Student: The starting design is an 82-residue minibinder against TsaE, a tRNA threonylcarbamoyladenosine biosynthesis protein from Clostridia.

Binder: NAEDRPFIIRAGPFKDEEEKKEAKENYRELLELFDYSDEDKELVAEALVEKFNNPERKVLKIDNKEEFEKLLDELLEKKKKQ

Target: MMITVASPEEMEKLGGRIAAMLKPGDCVFLMGDLGVGKSVLARAIARALGVEGAMPSPSFTLMIPHSGRIPVNHFDLYRLEEYGEFLAAGLDESIADDAVSLIEWPEIMEDKPVPRIEVRIERTQNENMRAVNIEFYGMEESERAHFGN

Computed backbone of the complex, before any changes:
Amino acid sequence: MMITVASPEEMEKLGGRIAAMLKPGDCVFLMGDLGVGKSVLARAIARALGVEGAMPSPSFTLMIPHSGRIPVNHFDLYRLEEYGEFLAAGLDESIADDAVSLIEWPEIMEDKPVPRIEVRIERTQNENMRAVNIEFYGMEESERAHFGN
Amino acid sequence: NAEDRPFIIRAGPFKDEEEKKEAKENYRELLELFDYSDEDKELVAEALVEKFNNPERKVLKIDNKEEFEKLLDELLEKKKKQ
């Protein structure tokens, strides 16, 4: 499913739409180049799940936990080179059944969590616009249809 | 909730001074999760760069927010004695 996002306000609305589909144990993969808006969308999703206060980027950490209406574990795997490092760090244990996991730079992951939403953000010819591709794994078709509206 | 959940931090050598500066800025952001003054955040962020600039790449699991705050308080105290 492809969506065009033209402003930070539209990215926040998209975060709210994604969050409305999420339950404890669900995972969101956030993909795209540096500076494309992955962290902006991650924060928007977390805010919609009831996270308040600071949400620092985990770029020089690997995982930061957050309290919310639904707890959020925010991962950034940019500094990991292989899936073996993910497992050695015990990060698989932090994909918890009672939290939503927001995972930036998930491309090294081989055993991908289910249910999950995969979000890819790409620049367009218009610098103010992003193309956002959203794919659903292990979710009911009725749930996916509600997102499209 | 988050207070009982671990922080997972990758320690390892930073490539150069620019990466250390980027890490320090990111650690200052991380410190917004704790109740420190701006001056103290600067000192603690600097201490975190020193502590995590480990010649061996390893992962640090800090079991919860209370344990992290104890570490941060210890680092701050050491910095103020310098």

How does the binder sit?

Tutor: Its first strand pairs with the backbone of target L62 and M63. Its first helix and nearby F14 gather around F60, on a target loop. Its N-terminus lies against target P65 to S67, while binder R57 and V59 reach the target helix carrying E85 and A89. All structures and binding outcomes here are computational estimates, and none has been measured.

Student: The start is our template, the best design so far. The first trial combines E19->Y, A23->T and L33->V. Binder E19 and A23 touch target F60, E19 forms a salt bridge with target R79, and L33 rests on target A54 and P56. What happens?

Tutor: The predicted effect is strongly negative. Y19 lacks the salt bridge, V33 no longer reaches A54, and although T23 still meets F60, binder F14 and Y27 lose it. No single substitution can be blamed.

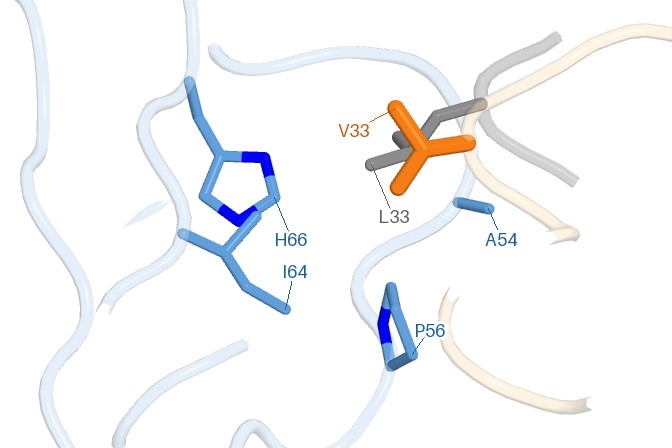
Binder L33->V, with the old side chain gray, the new one orange, and target A54, P56, I64 and H66 blue. Each close-up shows one of several predicted models, with close polar atoms joined by dashes; only those that persist from model to model count as bonds in the text.

Student: What about E22->A? That glutamate lies against target F60.

Tutor: It is predicted to be beneficial, so A22 enters the template. Alanine still touches F60, and binder Y27 gains a hydrogen bond to the F60 backbone. Removing a charge beside the hydrophobic ring may help it settle.

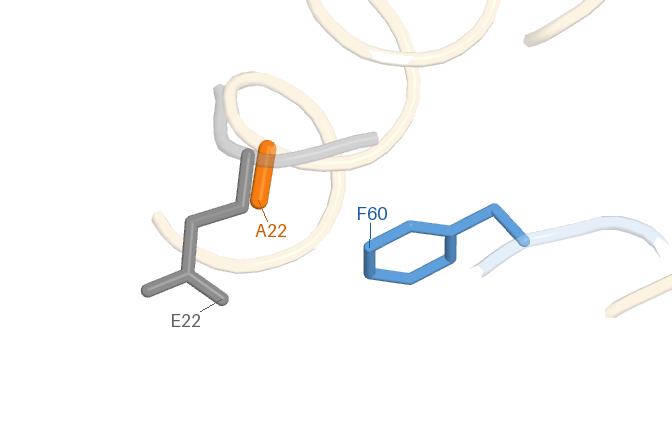
Binder E22->A beside target F60.

Student: How do N26->V, E29->R and L33->N fare together? Binder N26 touches target F60 and hydrogen-bonds to the target backbone at S57 and F60. E29 contacts target P56, and L33 target A54 and P56.

Tutor: They are predicted to be strongly deleterious. R29 keeps P56, N33 leaves it and bonds to the A54 backbone, and V26 loses both hydrogen bonds. That loss is a plausible cause, though this trial cannot isolate it.

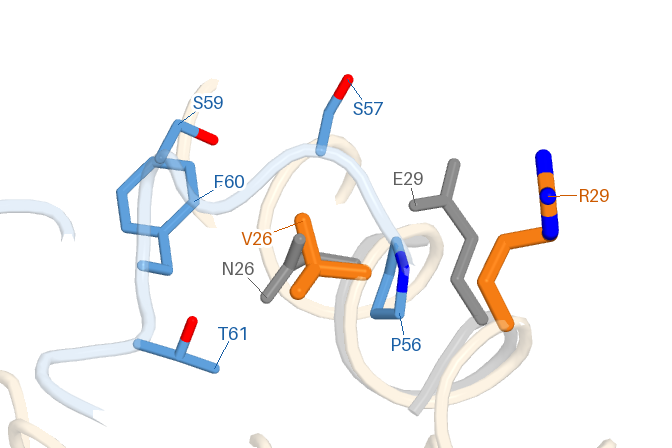
Binder N26->V and E29->R with target P56, S57 and F60.

Student: And N26->E alone, at that same backbone-binding position?

Tutor: The predicted effect is negative. Glutamate bonds to target S59 and F60 but loses S57. Unlike asparagine, its charged side chain cannot donate a hydrogen bond, which may suit this loop less well.

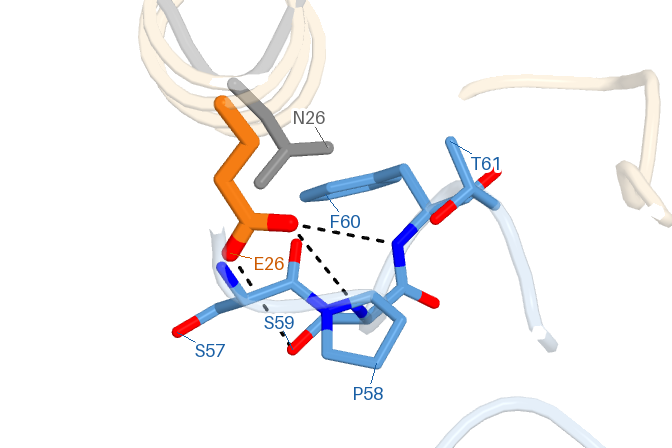
Binder N26->E along target S57 to T61.

Student: Binder N1 rests against target S67. What does N1->E do?

Tutor: It is predicted to be neutral, and the template keeps N1. Glutamate forms a hydrogen bond with S67, perhaps worth little at a chain end where water competes.

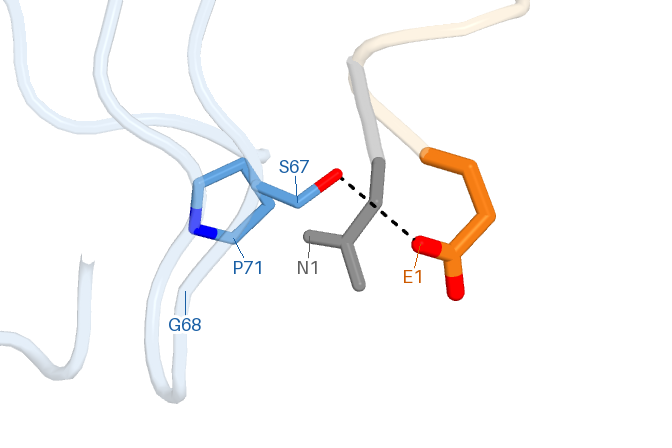
Binder N1->E near target S67, G68 and P71.

Student: What of I9->Y, where the binder's strand touches target T61?

Tutor: That substitution is predicted to be deleterious. Tyrosine still meets T61, but binder F7 loses target I64 and binder R5 loses target P71. The larger ring may displace the neighboring chain.

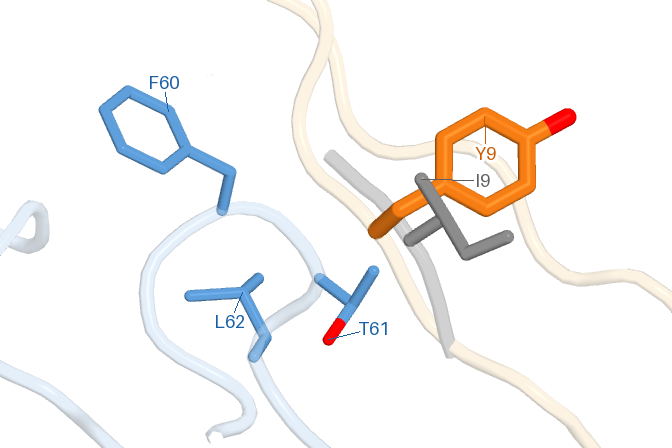
Binder I9->Y with target F60, T61 and L62.

Student: Binder R10 contacts target L62 and the like-charged R79, bonds to the R79 backbone, and forms a salt bridge with target E85. How about R10->K?

Tutor: The predicted effect is neutral, so R10 stays. Lysine retains L62 and E85, leaves R79, and pairs its backbone with target T61. Arginine's particular contacts seem replaceable.

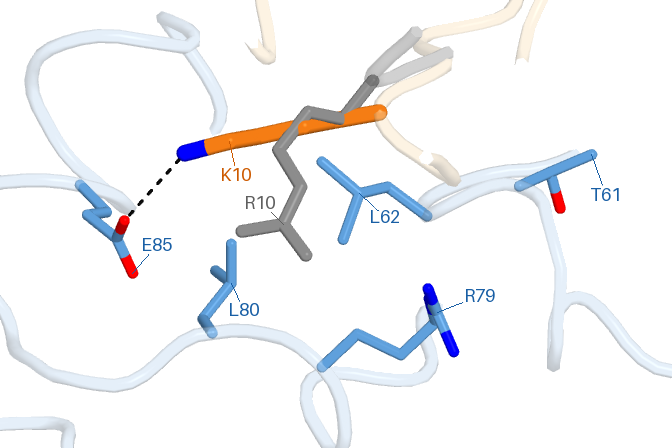
Binder R10->K among target T61, L62, R79 and E85.

Student: Suppose R10->Y comes with E3->R and F7->G. Binder E3 only grazes target S67, while F7 sits on target I64 and P65.

Tutor: Here the predicted effect is strongly negative. R3 gains target H66 and P71, but G7 makes almost no contact and Y10 lacks the E85 salt bridge. Glycine may both remove packing and loosen the strand, though its share is unknown.

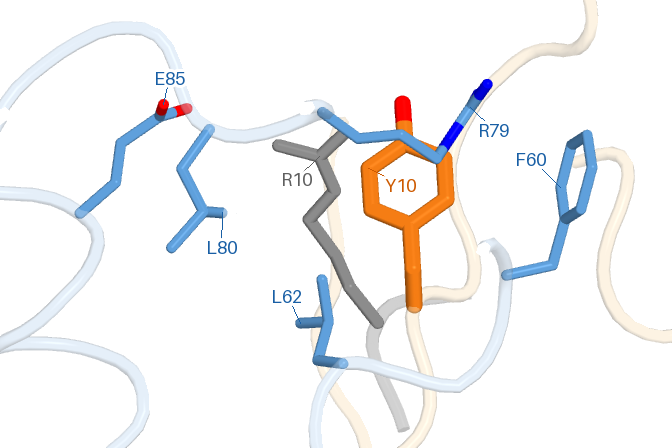
Binder R10->Y among target F60, L62, R79 and E85.

Student: Binder A23 lies against target F60. What follows from A23->R?

Tutor: It is predicted to be deleterious. Arginine touches F60, but binder F14 loses that contact and Y27 loses its bond to the F60 backbone. The long side chain probably crowds the site.

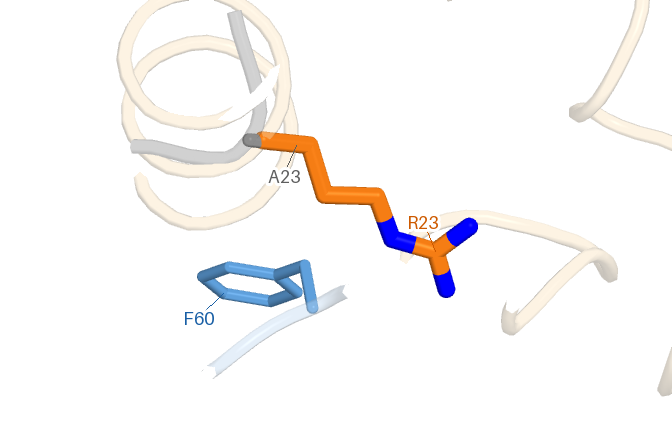
Binder A23->R beside target F60.

Student: And V59->K, where binder valine meets target A89?

Tutor: The predicted effect is negative, even though lysine keeps A89 and adds a salt bridge to target E85. The contacts do not explain this; partly burying a charge may cost more than the bridge returns.

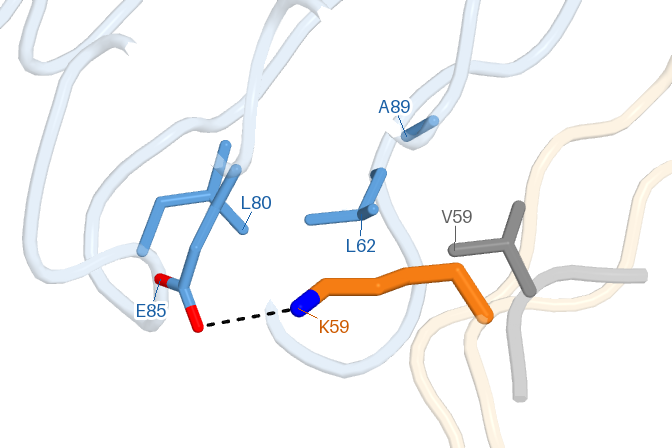
Binder V59->K near target L62, E85 and A89.

Student: E19->D shortens the binder residue that touches target F60 and pairs with target R79. Does that matter?

Tutor: The substitution is predicted to be neutral, and E19 remains. Aspartate keeps the salt bridge without touching F60, suggesting that this position's contact with the ring is dispensable.

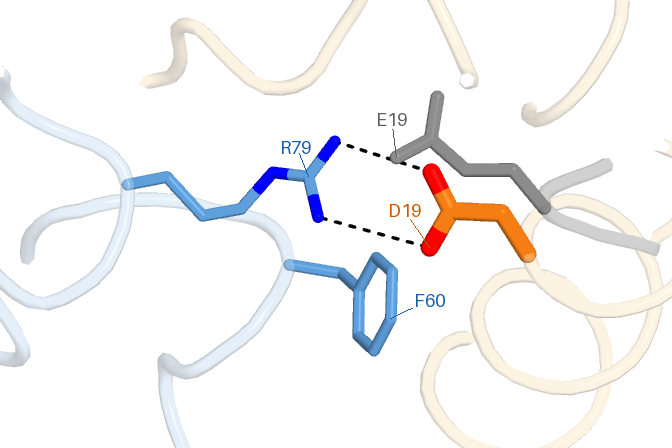
Binder E19->D with target F60 and R79.

Student: Consider A23->M, N26->Q and R57->I. Binder A23 and N26 touch target F60, N26 bonds to that loop's backbone, and binder R57 pairs with target E85.

Tutor: This combination is predicted to be strongly deleterious. Q26 trades its backbone bonds for one to target S59, I57 has no lasting contact, and M23 meets F60 while binder F14 loses it. Any of these could contribute.

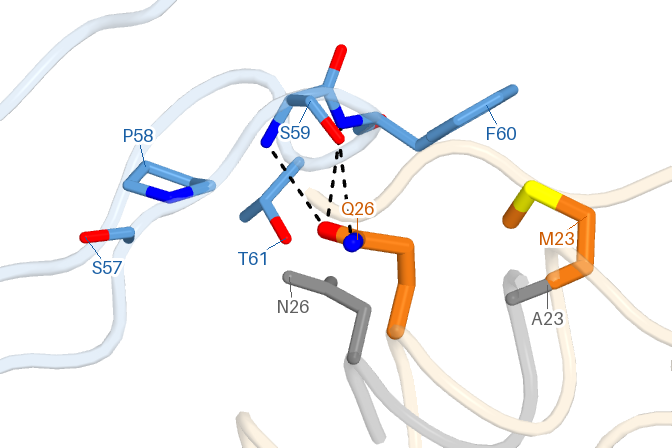
Binder N26->Q and A23->M along target S57 to T61.

Student: What about A23->N alone, again next to target F60?

Tutor: Its predicted effect is strongly negative. Asparagine touches F60, but binder F14 loses the ring and R10 loses its bridge to target E85. Every trial enlarging position 23 has separated F14 from F60, so space there is probably tight.

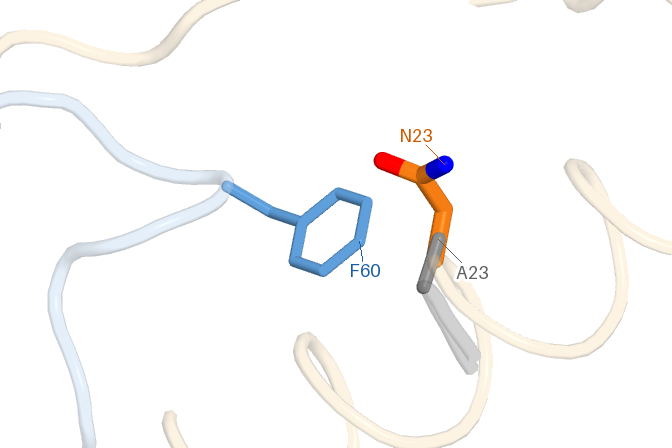
Binder A23->N beside target F60.

Student: Binder I8 pairs with the backbone of target L62 and M63 and touches target M63 and L91. How does I8->Y fare?

Tutor: The predicted effect is positive, and Y8 joins A22 in the template. The backbone pairing is no longer seen, but tyrosine lies against L62, M63 and L91 and hydrogen-bonds to target S94 and the G90 backbone. A ring tipped with a hydroxyl seems to suit this hydrophobic patch with a polar edge.

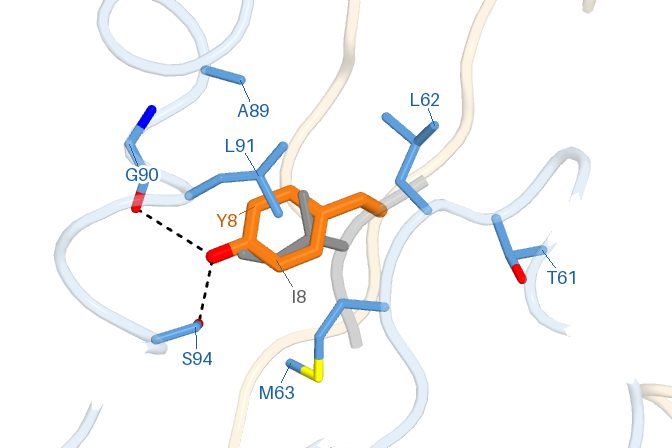
Binder I8->Y among target L62, M63, G90, L91 and S94.

Student: What does E29->Q do, where the binder's helix meets target P56?

Tutor: It is predicted to be neutral and is not carried forward. Glutamine only brushes target P56 and S57, so neither the charge nor close packing appears important here.

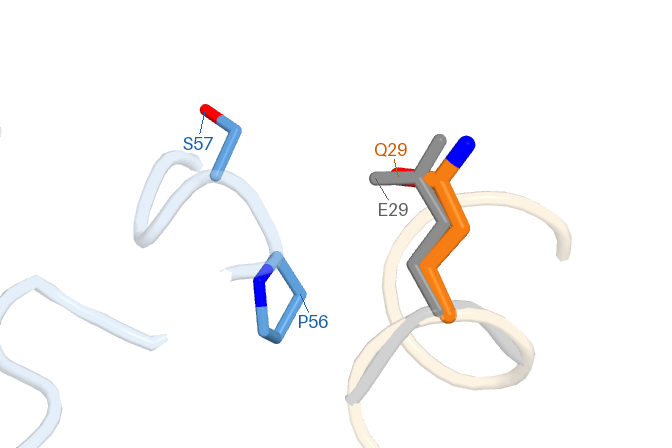
Binder E29->Q near target P56 and S57.

Student: In this template, binder N26 bonds to target S59 as well as the S57 and F60 backbone. What about N26->A?

Tutor: Alanine is predicted to be strongly deleterious. It still touches F60 but makes none of those bonds. Every replacement tried here loses the S57 bond, suggesting that asparagine's length and amide group both fit the loop.

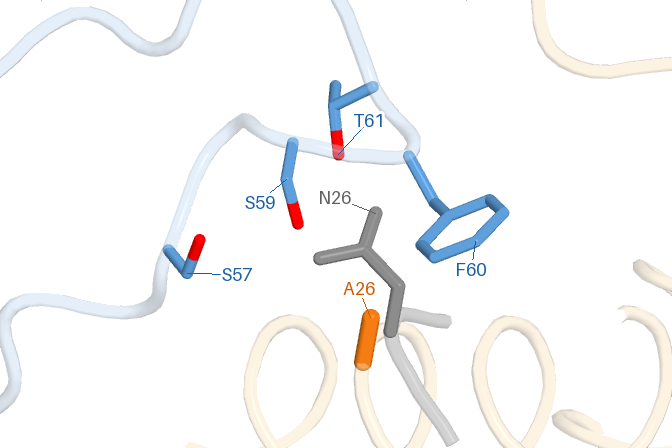
Binder N26->A with target S57, S59, F60 and T61.

Student: Binder N1 now only skims target S67. And N1->L?

Tutor: The predicted effect is negative. Leucine reaches target P65 and bonds through its backbone to S67, but binder A2 loses its packing against target H66 and S67. The terminus may be shifting into a less favorable position.

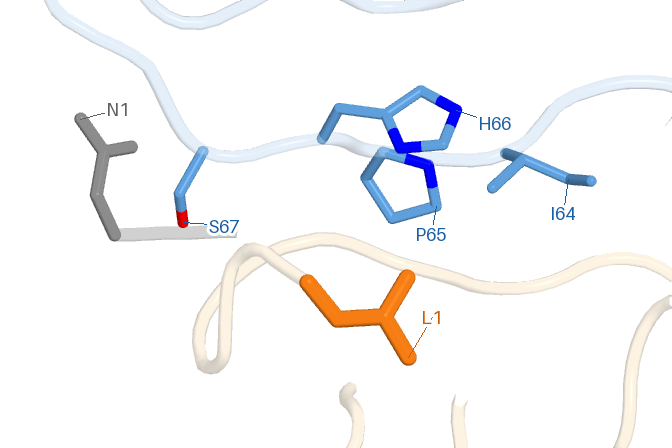
Binder N1->L near target I64 to S67, with the old binder overlaid on the new pose.

Student: What about R10->L, E32->R and V59->I? Binder R10 now pairs with the backbone of target F60 and touches target R79. E32 hardly reaches target A54, and V59 contacts target L62 and A89.

Tutor: Together they are predicted to be beneficial, and all enter the template. L10 keeps those contacts and adds L62, R32 settles against A54, and I59 adds target E85. More hydrophobic packing around L62 and less repulsion near R79 may help, but no substitution can be credited separately.

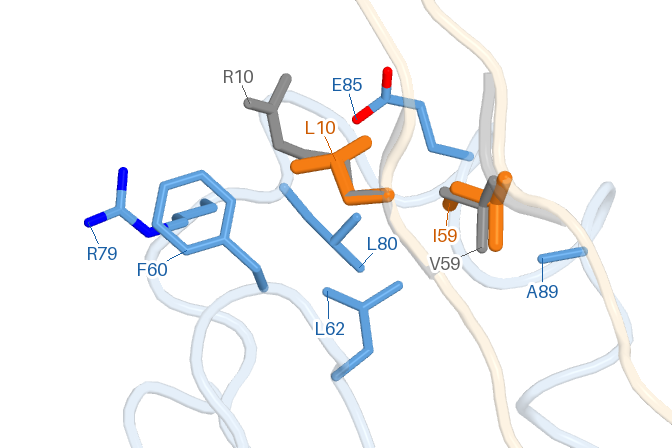
Binder V59->I and R10->L with target F60, L62, R79, E85 and A89.

Student: Which design is best overall?

Tutor: The one carrying I8->Y, R10->L, E22->A, E32->R and V59->I. Relative to the start, the predicted effect is strongly positive, and the interface is modelled with confidence.

Final binder: NAEDRPFYILAGPFKDEEEKKAAKENYRELLRLFDYSDEDKELVAEALVEKFNNPERKILKIDNKEEFEKLLDELLEKKKKQ

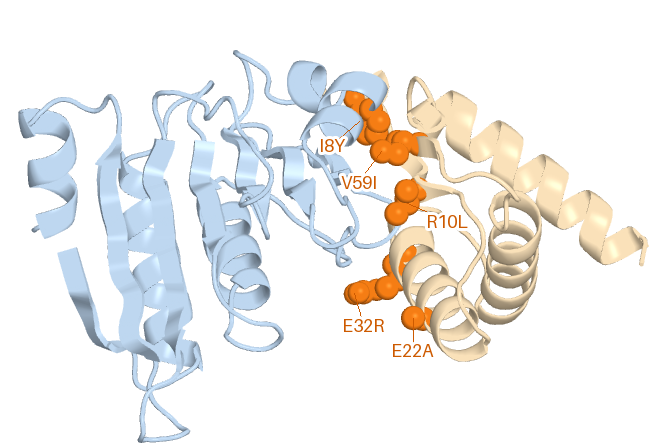
The final complex, with the target pale blue, the binder pale orange, and side chains that differ from the start as orange spheres.

Student: So what does this target want from a binder?

Tutor: The predictions favor a close fit around target F60, with binder F14 against the ring, a small alanine at 23, alanine over glutamate at 22, and asparagine at 26 to hydrogen-bond to the loop's backbone. On the binder's strand they favor tyrosine at 8, which covers target L62, M63 and L91 while bonding to G90 and S94, and isoleucine over tyrosine at 9.

Binder L10, R32 and I59 are favored as a group. Either acidic residue at binder position 19 can pair with target R79, and position 29 tolerates glutamine. The predictions argue against enlarging binder A23, replacing N26, or putting lysine at 59 or leucine at 1, and less certainly against removing the F7 ring.